A binder at this site on human Toll-like receptor 5 (TLR5) faces mixed chemistry: aromatic and aliphatic side chains lie close to charges of both signs, across helices and loops with exposed backbone. The binder here is a nanobody. Every structure, and every gain, loss or lack of change, is an estimate from computation rather than a measurement.

Target sequence: YKYDAYLCFSSKDFTWVQNALLKHLDTQYSDQNRFNLCFEERDFVPGENRIANIQDAIWNSRKIVCLVSRHFLRDGWCLEAFSYAQGRCLSDLNSALIMVVVGSLSQYQLMKHQSIRGFVQKQQYLRWPEDLQDVGWFLHKLSQQI

Starting nanobody: EVQLVESGGGLVQPGGSLRLSCAASGFTFSDYAMGWFRQAPGQEREFVALISWSGGSTDYSDSAKGRFTISRDNAKNTVYLQMNSLKPEDTGVYFCARVEYIYDSSGTYDYWGQGTQVTVSS

A model of the two together, with the target as the first chain:
């Protein structure tokens, strides 16, 4: 695989993703970090079809991390990427798709969205912590799943 | 329209107390973390306090720790800053601000109130 993980998120969440995840996980942000990550704002090919870039990112990445916020759920491209990543995982015994819930989204609110409902019903997701003291532990746990 | 309206500022003597309020409207208040900042004349805005969307986590600047308490009431769409043991260096305009997700004490704030003046002098 070209990448350890593709980070799929709404562009409205980019500043949070950069400060919360990339600066701690991505090798291009620090040589002390562990992972070669892919995300749209840096790694997509300018001038290419956006769906083609998403498909290439999914197939060239060992893991797909979907950062499910209210913005993610309102972005048709993010929901299509989630559905496409699930299709890649149909033949896998281990899921390559990691779902991370970000923000004040209850299980009831998540269940309203057909694309993610399977993951939500099985509680197959991580939740970004509300307590800042838990951020280090969360990043360690996420790193183990990647 | 997102609105954040601060109140409760005023003139107070050193060692006194004030309670600031920030009334929020135009959005689902319980979905957002909230912060307080202050700005002295001729200075940049500085971080004072941050509270998570449920109120379960708070953070403070070094100058605020032990003296200020941030809280929120999601039923009233209001965030508060209780300021005790006030000093002249606490003088400034106090702003509340909204952030969607916290990741450290700084946050990324997308809407700001107009501010309320706090003056601490003899």
């Amino acid at each position: 695989y070209k990448y350890d993980a593709y980070l799929c998120f709404s562009s409205k969440d980019f500043t949070w993703v950069q400060n919360a995840l990339l600066k701690h996980l991505d090798t291009q942000y620090s040589d002390q970090n562990r992972f070669n990550l892919c995300f749209e704002e840096r790694d997509f090919v300018p001038g290419e079809n956006r769906i083609a870039n998403i498909q290439d990112a999914i197939w060239n990445s060992r893991k797909i991390v979907c950062l499910v916020s209210r913005h993610f759920l309102r972005d048709g491209w993010c929901l299509e990427a989630f559905s496409y990543a699930q299709g890649r995982c149909l033949s896998d015994l281990n899921s390559a798709l990691i779902m991370v819930v970000v923000g004040s989204l209850s299980q009831y609110q998540l269940m309203k969205h057909q694309s993610i409902r399977g993951f939500v019903q099985k509680q197959q997701y991580l939740r970004w912590p509300e307590d800042l003291q838990d951020v280090g532990w969360f990043l360690h746990k996420l790193s183990q799943q990647i | 329209e997102v609105q954040l309206v601060e109140s409760g500022g005023g003139l107070v003597q050193p060692g006194g107390s004030l309670r600031l309020s920030c009334a929020a409207s135009g959005f689902t208040f319980s979905d957002y973390a909230m912060g307080w900042f202050r700005q002295a004349p001729g200075q940049e805005r500085e971080f004072v306090a941050l509270i998570s969307w449920s109120g379960g986590s708070t953070d403070y600047s070094d100058s605020a720790k032990g003296r200020f308490t941030i809280s929120r009431d999601n039923a009233k769409n209001t965030v508060y800053l209780q300021m005790n043991s006030l000093k002249p260096e606490d003088t400034g305009v106090y702003f509340c601000a909204r952030v969607e997700y916290i990741y450290d004490s700084s946050g990324t704030y997308d809407y700001w109130g107009q501010g309320t003046q706090v003056t601490v002098s003899s």

Residues are numbered sequentially along each chain, not by an antibody scheme. Each mutant is made from, and compared with, the best design so far, called the working design.

## Mutant 1: positions 30, 59, 101

Leucine in place of Ser30, valine in place of Asp59 and tryptophan in place of Tyr101 make a far poorer predicted binder. Originally, Ser30 grazes target Ser104, Asp59 rests on target Leu132, and Tyr101 in CDR3 nestles among target Trp16, Ser69, Val102 and Gly103. Tryptophan may be too bulky there, but the mutant cannot be placed reliably, and any of the swaps could be responsible. All are dropped.

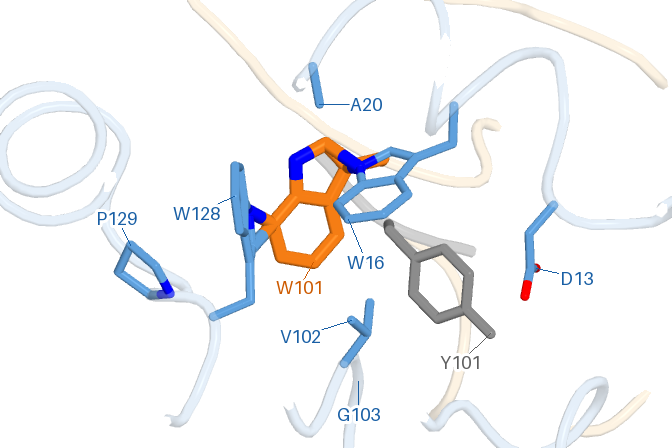
Tryptophan in place of Tyr101 near target Trp16, Val102 and Gly103, with the old side chain gray, the new one orange and target residues blue. Each close-up shows one of several predicted models, with close polar atoms joined by dashes; the discussion ignores those that don't recur across predictions.

## Mutant 2: positions 55, 103

Lysine in place of Gly55 and isoleucine in place of Tyr103 are predicted to weaken binding. Gly55 lies at the fringe of target Glu130, while Tyr103 covers target Trp16, Asn19 and Ala20. Isoleucine may cover that helical surface less well, though there is no dependable model of this complex. The starting design stays.

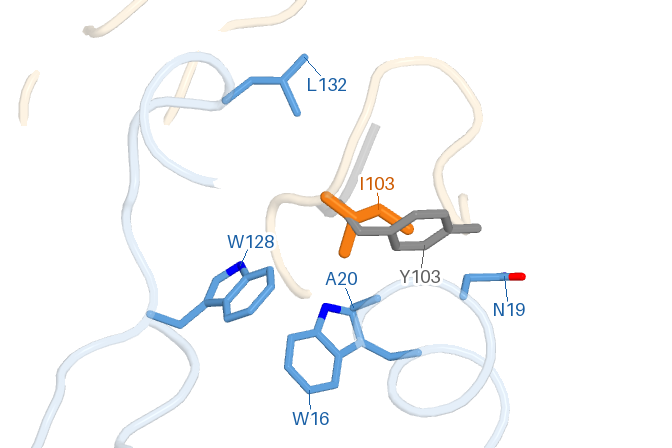
Isoleucine in place of Tyr103, with target Trp16, Asn19 and Ala20.

## Mutant 3: positions 57, 59, 98

Threonine in place of Ser57, tyrosine in place of Asp59 and alanine in place of Arg98 are predicted to strengthen binding greatly. In CDR2, Thr57 keeps serine's contact with target Asp131 but not Glu130. Tyr59 still lies against target Leu132 and adds hydrogen bonds to its backbone and to Asp131, while binder Ser54 gains a backbone hydrogen bond to target Glu130. Neither residue at 98 steadily touches the target, so any effect there is presumably indirect. This becomes the working design.

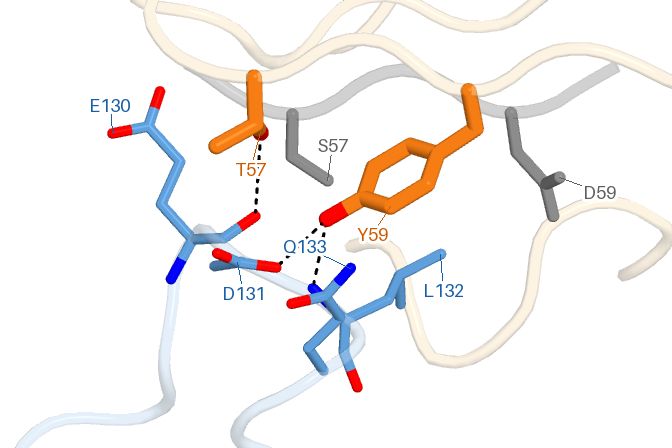
Tyrosine in place of Asp59 and threonine in place of Ser57, with target Glu130 through Gln133.

## Mutant 4: positions 52, 55, 57, 102

Tyrosine in place of Ser52, alanine in place of Gly55, asparagine in place of Thr57 and tyrosine in place of Ile102 are predicted to be severely damaging. Ser52 normally hydrogen-bonds to target Glu130, with Gly55 nearby and Thr57 against target Asp131. Ile102 meets target Leu132 and bonds through its backbone to Trp128. Large rings might crowd this stretch, but the mutant's placement is too uncertain to tell. Nothing carries forward.

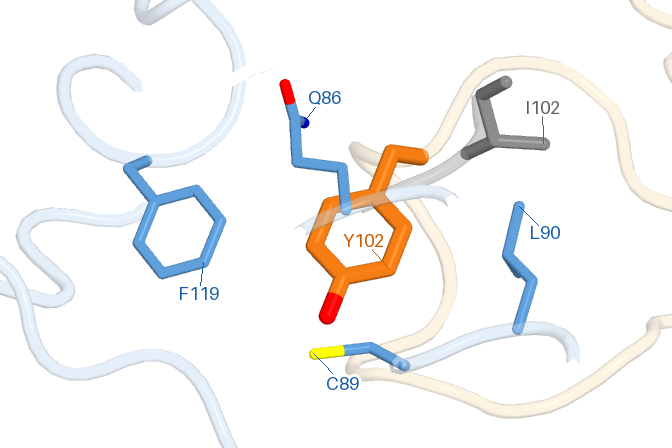
Tyrosine in place of Ile102, with the old binder laid onto the new pose near target Gln86, Cys89, Leu90 and Phe119.

## Mutant 5: positions 53, 102, 105

With serine in place of Trp53, tryptophan in place of Ile102 and glutamate in place of Ser105, the nanobody is a much poorer predicted binder. Ser53 hardly reaches target Ser104 and Glu130, which the large ring covered, and binder Asp31 and Ser54 lose hydrogen bonds to them. Trp102 adds contact with target Glu130, and Glu105 with target Leu132, apparently without compensating. The working design stands.

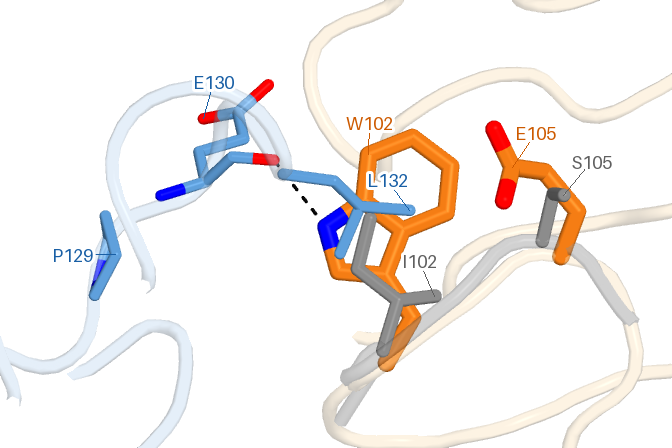
Tryptophan in place of Ile102 and glutamate in place of Ser105, with target Pro129, Glu130 and Leu132.

## Mutant 6: positions 57, 59, 105, 106

Serine in place of Thr57, aspartate in place of Tyr59, alanine in place of Ser105 and threonine in place of Ser106 are predicted to be advantageous, and all are kept. The contacts do not explain why. Asp59 gives up tyrosine's hydrogen bonds, Ser57 stays against target Asp131, Ala105 only brushes target Leu132, and Thr106 has no lasting contact. Since 57 and 59 have reverted, the gain in mutant 3 may owe something to Ala98, which is never tested alone.

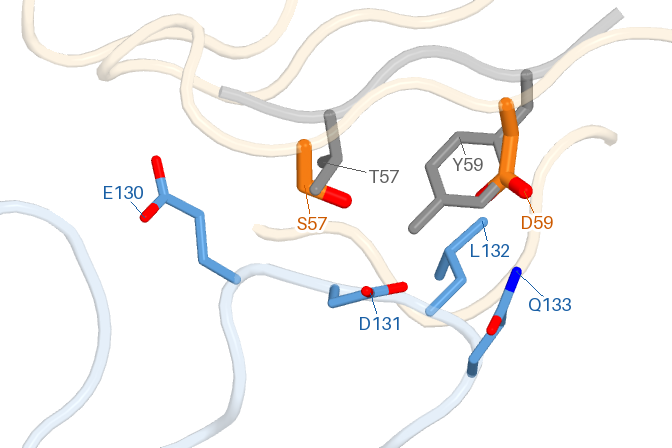
Aspartate in place of Tyr59 and serine in place of Thr57, with target Glu130 through Gln133.

## Mutant 7: positions 31, 59

Tyrosine in place of Asp31 and asparagine in place of Asp59 leave predicted binding about the same. In CDR1, Asp31 forms a salt bridge with target Arg70 and a hydrogen bond to target Ser104. Tyr31 loses these but hydrogen-bonds to Arg70, while Asn59 settles against target Leu132. The changes may offset each other, and neither is kept.

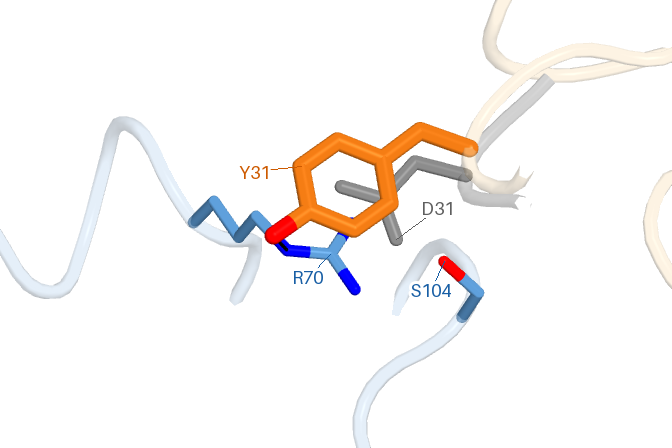
Tyrosine in place of Asp31, with target Arg70 and Ser104.

## Mutant 8: positions 33, 108

Tyrosine in place of Ala33 and leucine in place of Thr108 give a better predicted binder. Neither old residue has a steady contact in the working design. The longer Tyr33 reaches target Glu130 and hydrogen-bonds to its backbone, and Leu108 leans on target Thr15. These additions seem to outweigh the hydrogen bonds lost from binder Glu100 to target His71 and from binder Tyr103 to target Asn19. Both swaps carry forward.

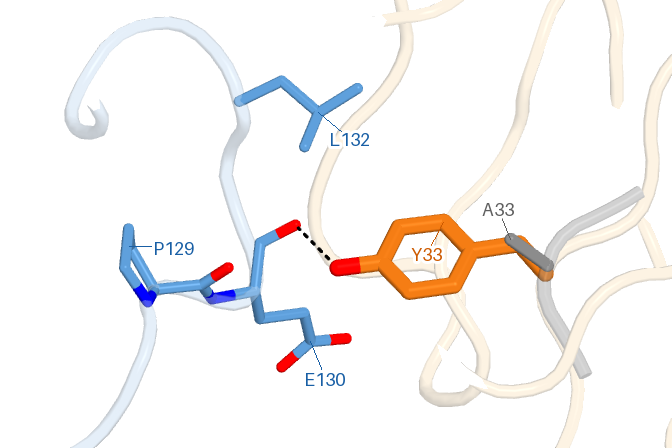
Tyrosine in place of Ala33, with target Pro129, Glu130 and Leu132.

## Mutant 9: positions 31, 33, 102

Glutamate in place of Asp31, valine in place of Tyr33 and leucine in place of Ile102 are predicted to be tolerated, without gain. Glu31 preserves the salt bridge to target Arg70, though binder Glu100 trades its own for contact with target His71. Val33 falls short of target Glu130, while Leu102 keeps isoleucine's contacts and adds a backbone hydrogen bond to target Trp16. Tyr33 thus appears dispensable in this combination. The working design is unchanged.

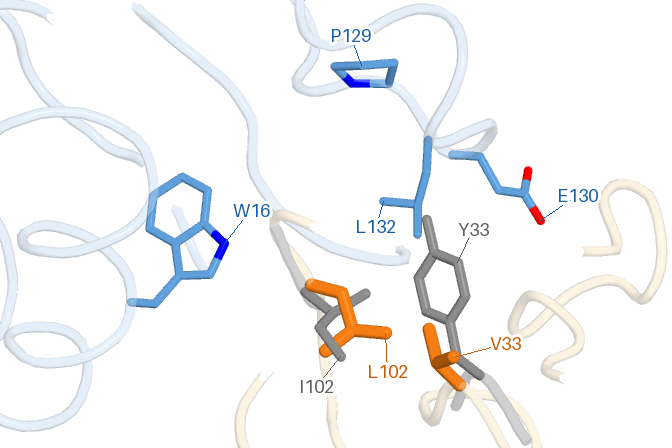
Leucine in place of Ile102 and valine in place of Tyr33, with target Trp16, Glu130 and Leu132.

## Mutant 10: positions 59, 106, 107, 108

Leucine in place of Asp59, glutamate in place of Thr106, glutamine in place of Gly107 and arginine in place of Leu108 are predicted to strengthen binding slightly. Leu59 rests on target Gln133, which aspartate only skimmed. Arg108 leaves target Thr15, and 106 and 107 still make no steady contact. Binder Tyr101 shifts its hydrogen bond from target Asp13 to the Arg70 backbone, and binder Ile102 and Tyr103 gain contact with target Trp16. No single swap can be credited, and all are adopted.

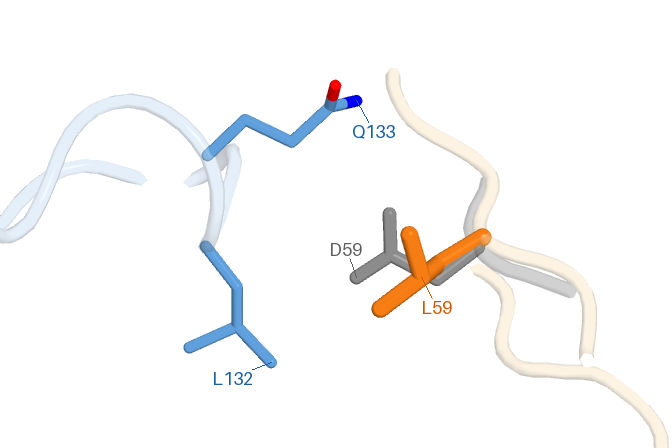
Leucine in place of Asp59, with target Leu132 and Gln133.

## Mutant 11: position 103

Serine in place of Tyr103 is predicted to be damaging. It touches target Ala20 and Trp128 but loses the ring's contacts with Trp16 and Asn19. Neighboring bonds rearrange too, and binder Glu100 loses its salt bridge to target Arg70. This lone swap suggests that the helix needs a broad side chain, consistent with mutant 2. Tyr103 stays.

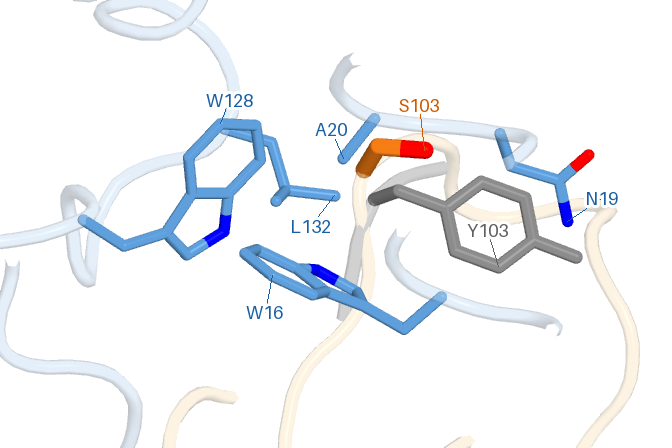
Serine in place of Tyr103, with target Trp16, Asn19, Ala20 and Trp128.

## Mutant 12: positions 102, 108

Methionine in place of Ile102 and glutamate in place of Arg108 yield a comparable predicted binder. Met102, also nonpolar, keeps the contact with target Leu132 and the backbone hydrogen bonds to target Trp16 and Trp128. Position 108 engages the target with neither charge. The swaps are not retained.

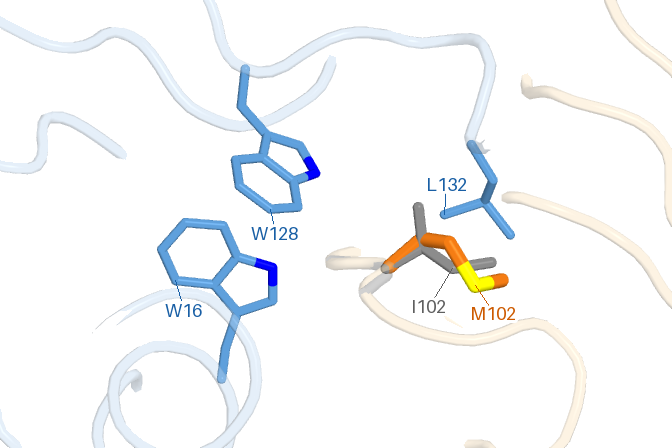
Methionine in place of Ile102, with target Trp16, Trp128 and Leu132.

## Mutant 13: position 108

Threonine in place of Arg108 is predicted to be neutral. Neither side chain holds a contact with the target, which probably explains the indifference. Arg108 remains.

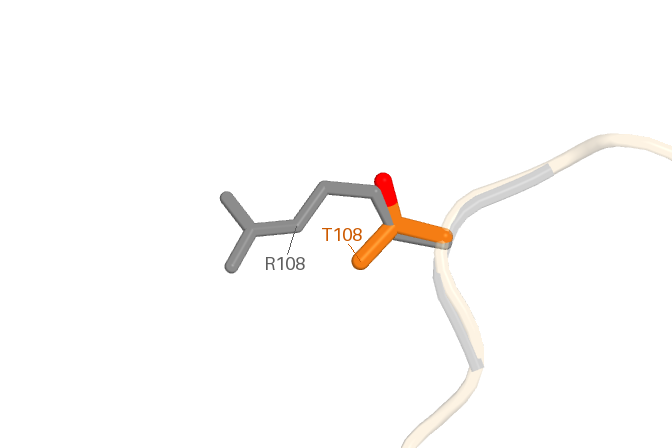
Threonine in place of Arg108, with no target residue close enough to draw.

## Mutant 14: position 53

Arginine in place of Trp53 makes a poorer predicted binder. It lies against target Gly103 and Ser104 but, despite its positive charge, loses tryptophan's contact with Glu130. Binder Ser54 also loses its backbone hydrogen bond to that glutamate, and binder Tyr101 its bond to target Arg70. A broad ring seems to fit better than a flexible cation, and Trp53 is kept.

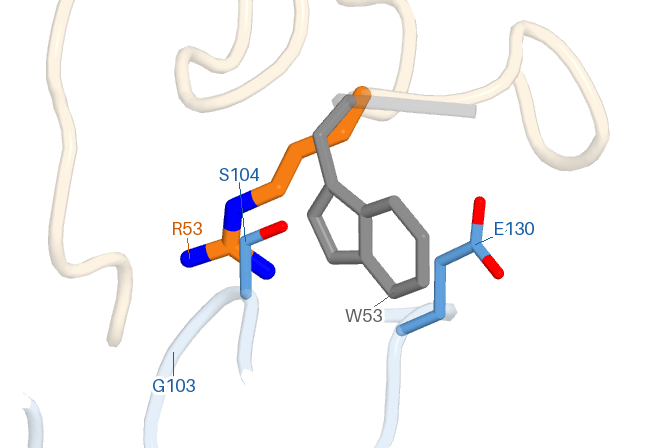
Arginine in place of Trp53, with target Gly103, Ser104 and Glu130.

## What the predictions favor

The best design is mutant 10, a far better predicted binder than the start, from which it differs by Tyr33, Leu59, Ala98, Ala105, Glu106, Gln107 and Arg108. Its interface is modelled with confidence.

Final nanobody: EVQLVESGGGLVQPGGSLRLSCAASGFTFSDYYMGWFRQAPGQEREFVALISWSGGSTLYSDSAKGRFTISRDNAKNTVYLQMNSLKPEDTGVYFCAAVEYIYDAEQRYDYWGQGTQVTVSS

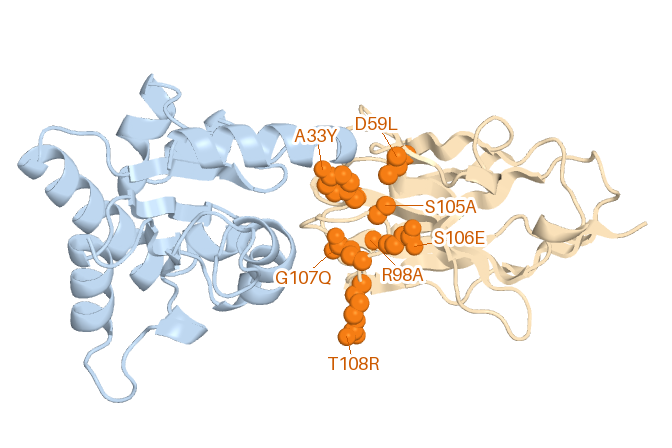
The final complex, with the target pale blue, the binder pale orange and side chains that differ from the start as orange spheres.

In CDR3, the predictions favor tyrosine at 101 between target Trp16 and Val102, an aliphatic residue at 102 against target Leu132, and tyrosine at 103 across the Trp16 helix. Target Glu130 is held by the binder's Trp53, the small hydroxyl side chains of Ser52 and Ser54, and the more replaceable Tyr33. Binder Asp31 and Glu100 pair with target Arg70, although each salt bridge is lost in a mutant with unchanged predicted binding.

Binder positions 59 and 108 accept varied chemistry, and Ala98 is worth keeping despite its unexplained role. The clearest swaps to avoid are arginine at 53 and serine at 103. Serine at 53, isoleucine at 103, tryptophan at 101 and aromatic rings at 52 or 102 are also suspect, though each appears only alongside other swaps in a poorer predicted binder.